The target is the ATP synthase epsilon chain from Cyanophyceae.

Target sequence: MTLTVQVVTPAGVVWQAIAQEVILPSTTGHLGVLSGHIPLMTFIDTGVMRVRTGQEWMAIAVMNGFAQIGADEVTVIVNGAECGNQIDRQVAQADVDAATEQVTQAESRRDRIKADQALKRAQVRLKATQET

Starting minibinder: DKEELFNFYESVIDELEKKYAGDEKARKKLEEARKKLKEARKNPGSPDAKFKVFFVAVVIFKLSKDEKIKRKLVYLFLRFLA

The predicted pose of the binder on its target:
């Protein structure tokens, strides 16, 4: 009836808990996971991961990576992760504004790609503050 | 680079095999992990290599109790994906 969830980054385990439901930002779309889900490994896009513990939803901003699902376990290994309730919304909004400006100022294709990635990260962090 | 990942993962598998020599389930998992690591090393650019290396990373992560090893394992895997 439950899942064991771990979210791991190079800095260590950022979050873990027993959960009833997980929604992952898979490269193929949102992937919903309940207890009994078949084994699966999938790429994770930079996006908002959602976890339900009891009746409460929690949003986690995750950077691109990989997830393994199976045996009622969800192991997410990503380049970065932040719990939405630990992100200052005003700071996240300011980061979006700054990253948006950097996109408009990019002079090369490489700089544009880097700026777009920074903007995506900032947008996902802001989104995580807004979702329960 | 990619050789650093393969050398490090192999050395950790060697350590874990000694530590878990009396645990048949862990030994079988480590044997499977070593096989997948060798396959990925032969063709590291293949689509399958990322899945094989990830399988190995999760096996090591669950069996190791050393936080420095776990962090390096995760760092190298994410770099391998890039």

All structures and binding effects here, however plausible, are computed predictions rather than measurements.

Do the binder substitutions F to Y at position 51 and V to S at position 58 raise predicted binding? They don't; they lower it. In the starting design, F51 rests against the target's M41, F43 and F66, and V58 against its Q68. Both substitutions add a hydroxyl, but the mutant has no reliable modelled placement, so the cause is unclear. The starting design remains the running best.

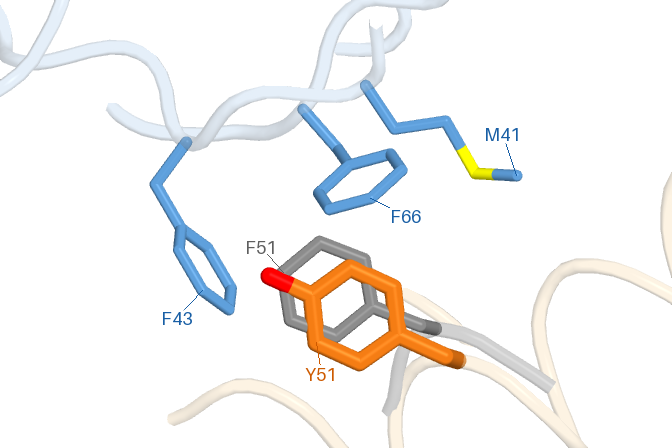
F to Y at binder position 51 near target M41, F43 and F66, with the old side chain gray, the new one orange and target residues blue. Here and below, any dashes link polar atoms that lie close in one sampled model; only those that persist from model to model count as bonds in the text.

Is the mutant with D to S at position 14 and F to V at position 61 predicted to bind more tightly than the running best? Yes, more tightly. Position 14, in the binder's first helix, has no lasting target contact either way. In the third helix, F61 lies against the target's V8 and V13, whereas the smaller V61 only grazes Q6, V8 and I77. New contacts form elsewhere, including binder V58 with target T75 and binder F77 with target I77. Losing the ring may let the helices settle closer, though neither substitution is tested alone. Both carry forward.

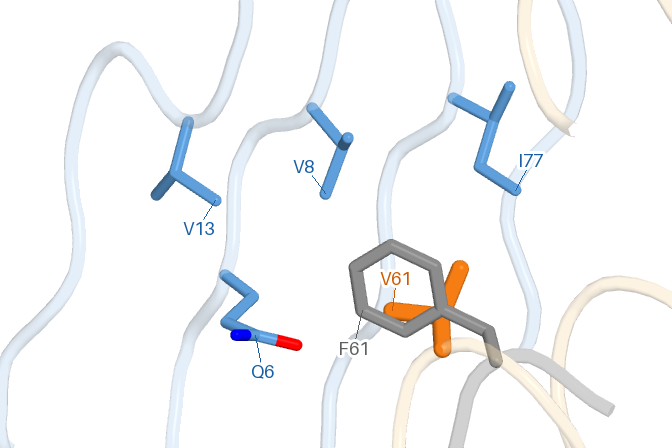
F to V at position 61, with target Q6, V8, V13 and I77.

How do K to F at position 62 and L to S at position 78 change predicted affinity? They lower it sharply, leaving no dependable model of the complex. Binder K62 forms a salt bridge with target E73, and L78, in the fourth helix, nestles among the target's P10, I77, V78 and N79. Phenylalanine cannot supply the charge, nor serine the hydrophobic bulk, so either loss could be responsible.

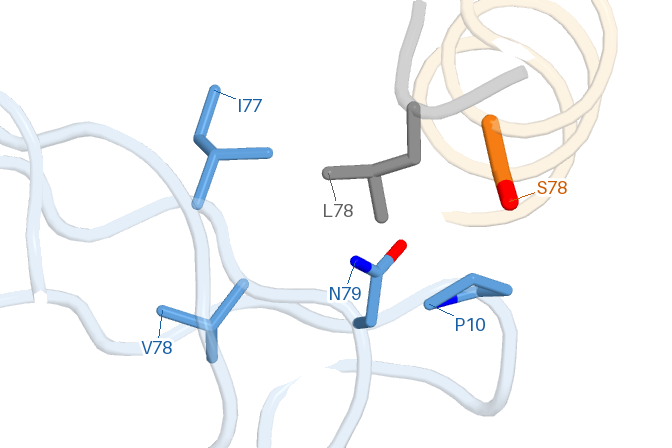
L to S at position 78, with target P10, I77, V78 and N79.

Should I prioritize K to L at position 50 with F to A at position 51? There is no particular reason to; predicted binding is about unchanged. Alanine gives up the ring's contacts with target F43 and F66 and only brushes M41. Leucine meets both F43 and F66, where lysine just skims F66. One hydrophobic side chain may be making up for the other. The running best stays.

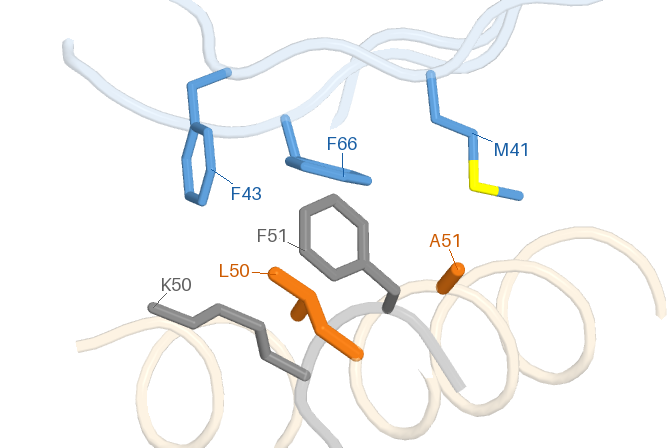
F to A at position 51 and K to L at position 50, with target M41, F43 and F66.

Does F to Y at position 54 raise predicted binding? It doesn't; it lowers it greatly, and the mutant cannot be placed with confidence. Binder F54 sits among the target's M41, F66, A67, Q68 and I77. Tyrosine adds only a hydroxyl, which suggests that this mostly nonpolar spot has no spare room or no partner for a polar tip.

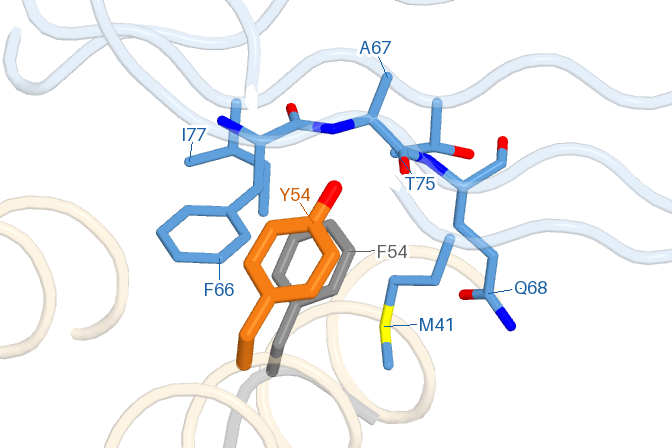
F to Y at position 54, with target M41, F66, A67, Q68, T75 and I77.

Is the mutant with E to L at position 67 and R to Q at position 71 expected to bind more tightly? No, much less tightly. Leucine loses E67's faint contact with target V13. R71 runs along the target's P10, A11 and G12; glutamine keeps P10 and A11 and hydrogen bonds to the A11 backbone, yet this does not rescue the mutant. Arginine's lost charge or reach may matter, though position 67 could contribute.

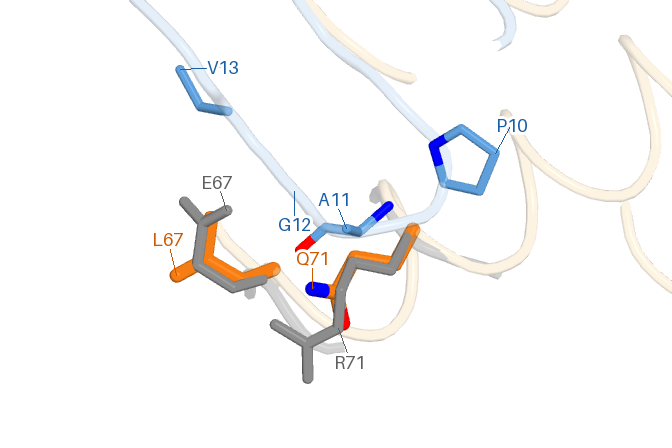
R to Q at position 71 and E to L at position 67, with target P10, A11, G12 and V13.

How does V to I at position 61 change affinity? The prediction leaves it about the same. Isoleucine presses on target I77, in place of valine's light touches on Q6, V8 and I77. An extra carbon seems to fit without adding much, and valine stays.

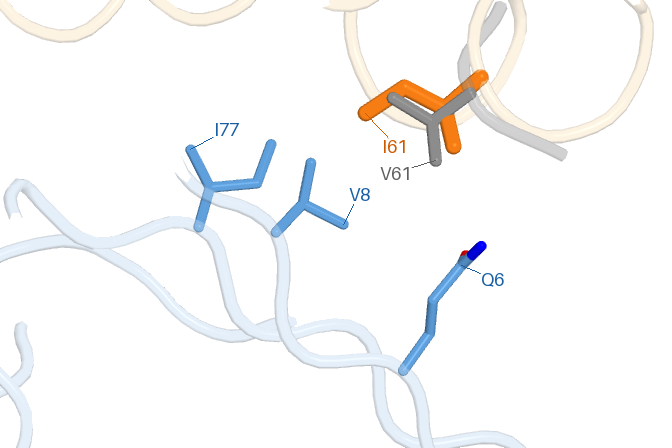
V to I at position 61, with target Q6, V8 and I77.

Should I prioritize R to E at position 71? No, deprioritize it; predicted binding falls steeply. Glutamate still lies along the target's P10, A11 and G12, while binder F51 loses target F43 and binder F77 loses target I77. The unchanged local contacts don't explain the drop. The charge reversal may, which would also fit the poor result with neutral glutamine.

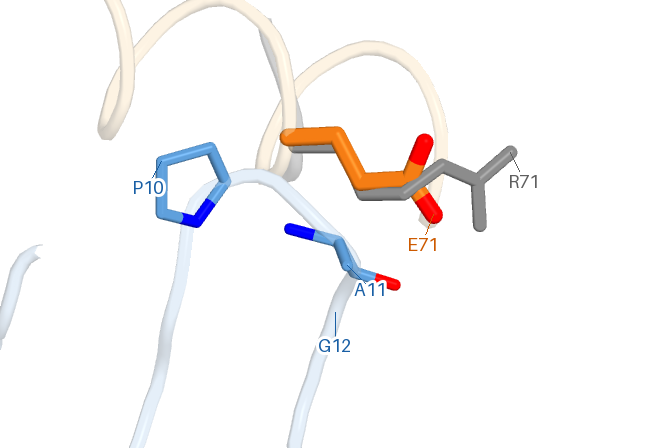
R to E at position 71, with target P10, A11 and G12.

Does V to A at position 74 raise predicted binding? It does, by a wide margin. Valine, in the binder's fourth helix, touches the target's V8, T9, P10 and I77; alanine keeps only T9 and P10. Binder V61, K62 and E67 gain contacts with target T75, E73 and V13 respectively, although binder F51 and F77 lose F43 and I77. Valine's branches may have been propping the surfaces apart. This mutant becomes the running best.

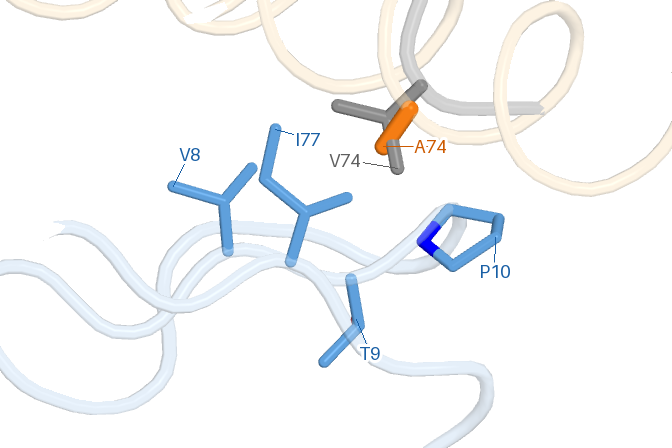
V to A at position 74, with target V8, T9, P10 and I77.

Is the mutant with V to Y at position 61 and R to T at position 71 predicted to bind more tightly? No, far less tightly, and its position on the target is uncertain. In the running best, V61 touches target V8 and T75 and makes a backbone hydrogen bond to Q6, while R71 follows the stretch from P10 to G12. Crowding by the ring and loss of the positive charge are both plausible causes.

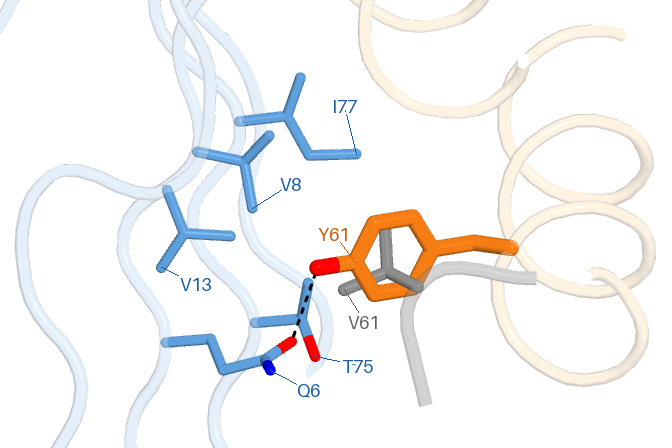
V to Y at position 61, with target Q6, V8, V13, T75 and I77.

How does A to Y at position 74 change predicted affinity? It lowers it drastically, and no trustworthy bound arrangement emerges. Binder A74 fits against the target's T9 and P10. Since even valine fares worse than alanine here, a tyrosine ring probably has nowhere to go.

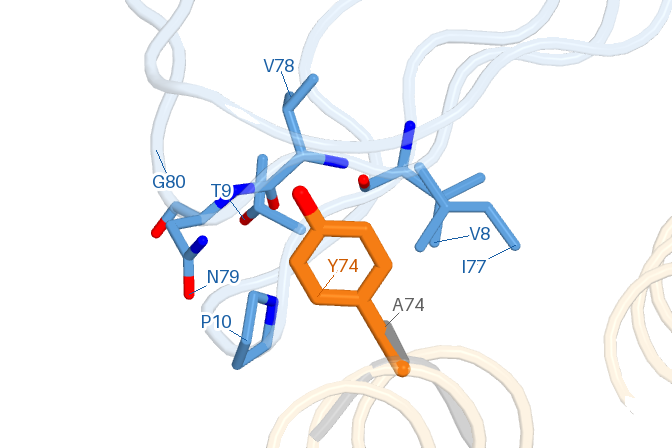
A to Y at position 74, laid onto the earlier design's pose, with target V8 to P10 and I77 to G80.

Should I prioritize F to G at position 54 with V to S at position 58? Yes; predicted binding rises. Glycine surrenders the ring's broad contact and only grazes target F66, while serine keeps valine's contacts with Q68 and T75. Binder F51 regains target F43, V61 settles against Q6, and K62 hydrogen bonds to Q68. Less bulk may let the third helix seat better, consistent with tyrosine's poor showing at 54, but the credit cannot be divided. Both substitutions join the running best.

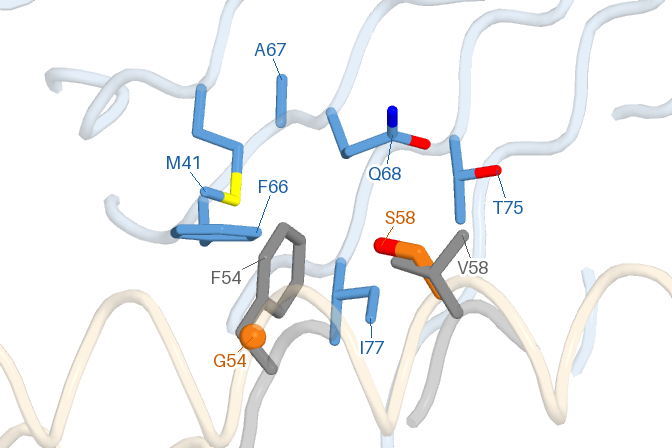
F to G at position 54 and V to S at position 58, with target M41, F66, A67, Q68, T75 and I77.

Does V to Y at position 61, on its own, raise predicted binding? It doesn't; it lowers it sharply. Tyrosine touches the target's V8, T75 and I77 but loses valine's contact and backbone hydrogen bond with Q6. Binder K70 also loses its hydrogen bond to Q6, S58 leaves target T75, and A74 leaves T9. The ring appears to wedge the surfaces apart.

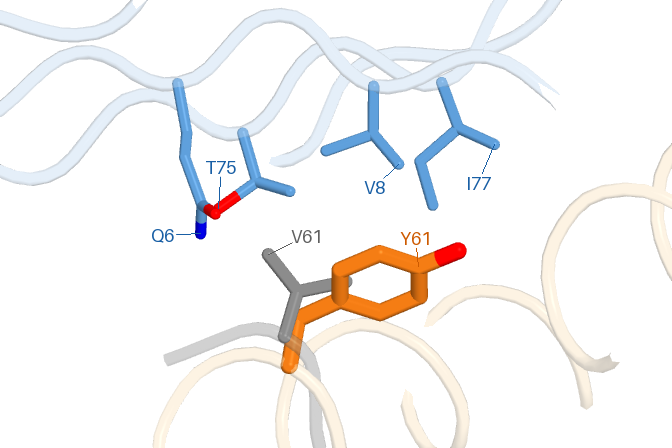
V to Y at position 61, with target Q6, V8, T75 and I77.

Is the mutant with E to P at position 67 and L to I at position 73 expected to bind more tightly? No, about as tightly. Proline drops glutamate's contact with target V13, and isoleucine drops leucine's marginal one with I77. Binder V61 also loses Q6 and V8. These contacts seem dispensable in this mutant, but with no gain, neither substitution is kept.

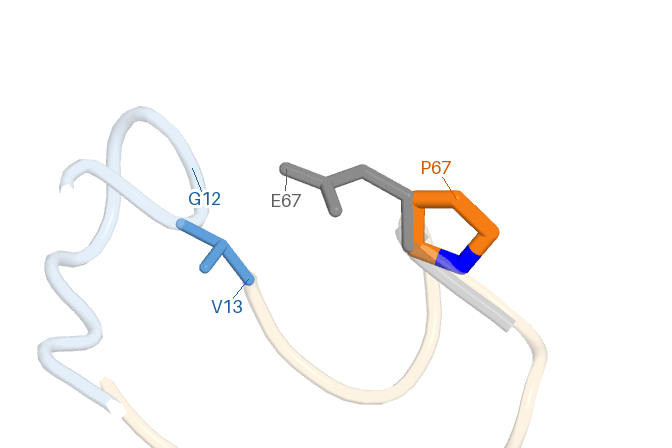
E to P at position 67, with target G12 and V13.

How do R to K at position 71 and Y to D at position 75 change predicted affinity? They leave it roughly unchanged. Lysine covers the target's P10, A11 and G12 as arginine does, and aspartate touches P10 as tyrosine does. Lysine's tolerance supports the inference that position 71 needs a long, positive side chain. The running best is retained.

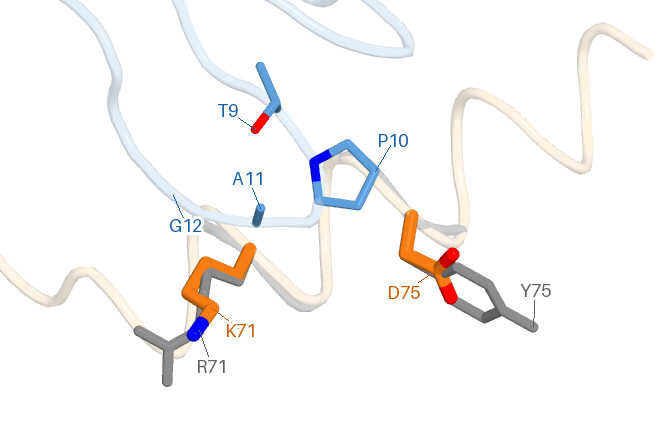
R to K at position 71 and Y to D at position 75, with target T9, P10, A11 and G12.

Should I prioritize K to P at position 50? Not especially; predicted binding holds level, so lysine stays. Both side chains lean on target F43. Proline often disrupts helices, but this site near the start of the third helix may accommodate it, and the contact seems to need no charge.

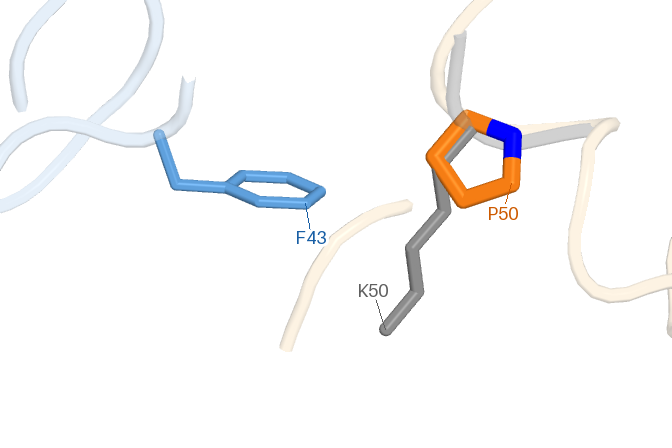
K to P at position 50, with target F43.

Do F to Y at position 51 and V to A at position 61 raise predicted binding? They don't; it is about flat, and neither is adopted. Tyrosine keeps target M41 and F43 but loses F66. Alanine gives up valine's close contacts with Q6, V8 and T75 while preserving the backbone hydrogen bond to Q6. Staying compact may matter more at 61 than making those contacts.

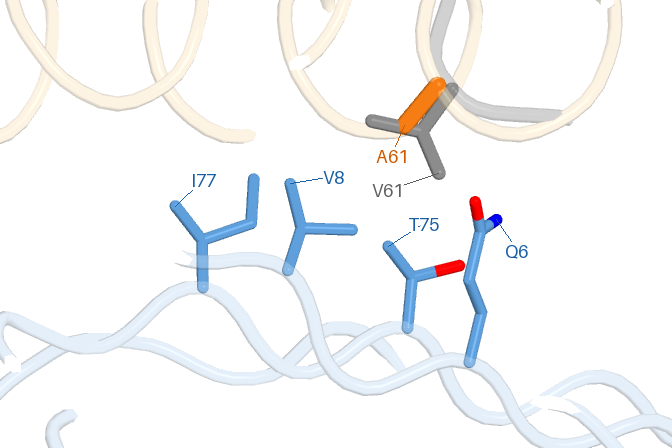
V to A at position 61, with target Q6, V8, T75 and I77.

Is the mutant with L to F at position 73 and F to L at position 77 predicted to bind more tightly? No, less tightly. Binder F73 loses leucine's faint touch on target I77, while binder L77 still meets target F66 and I77. Elsewhere, F51 loses target F66, and V61 loses its close fit with Q6 and V8. Moving the aromatic bulk may shift the helices, but neither substitution can be singled out.

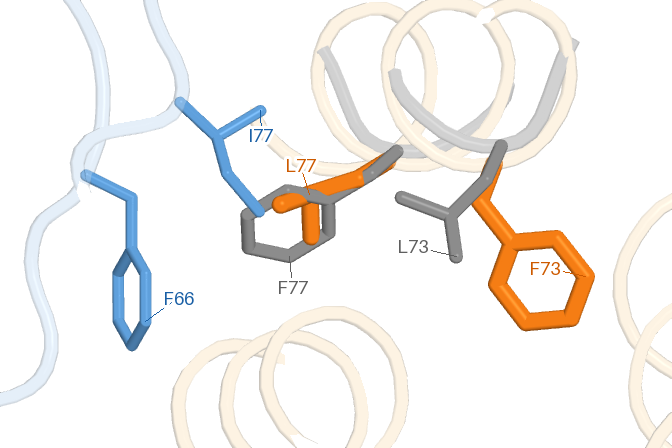
F to L at position 77 and L to F at position 73, with target F66 and I77.

Which design is best overall? It carries D to S at position 14, F to G at 54, V to S at 58, F to V at 61 and V to A at 74. It is predicted to bind far better than the start, with a confidently modelled interface.

Final sequence: DKEELFNFYESVISELEKKYAGDEKARKKLEEARKKLKEARKNPGSPDAKFKVGFVASVIVKLSKDEKIKRKLAYLFLRFLA

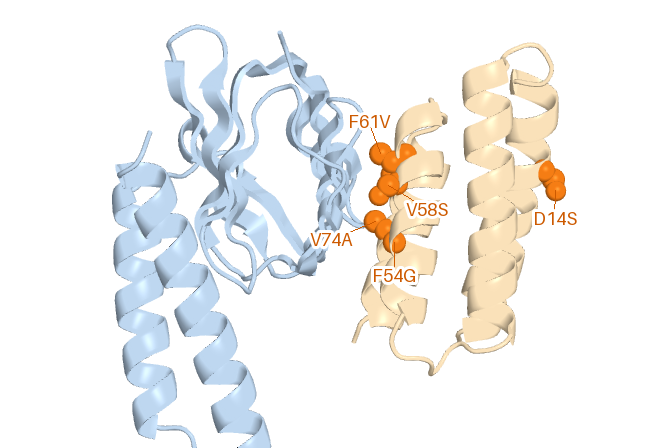
The final complex, with the target pale blue, the binder pale orange and side chains that differ from the start as orange spheres.

What does this target want from a binder? The predictions favor the third and fourth helices lying close against its strands and the P10 loop. Hydrophobic binder residues cover the nonpolar surface: F51 meets target M41, F43 and F66, F77 meets F66 and I77, L78 meets P10 and I77 to N79, and L81 meets F43. Binder K62 pairs with target E73 and Q68, K70 hydrogen bonds to Q6, and position 71 appears to need arginine or lysine. Positions 50, 67 and 75 seem more forgiving.

Above all, the predictions favor small side chains where the surfaces meet: alanine at 74, a compact aliphatic residue at 61, and glycine at 54 together with serine at 58. They disfavor tyrosine at 54, 61 or 74, glutamate at 71, and losing K62 and L78 together.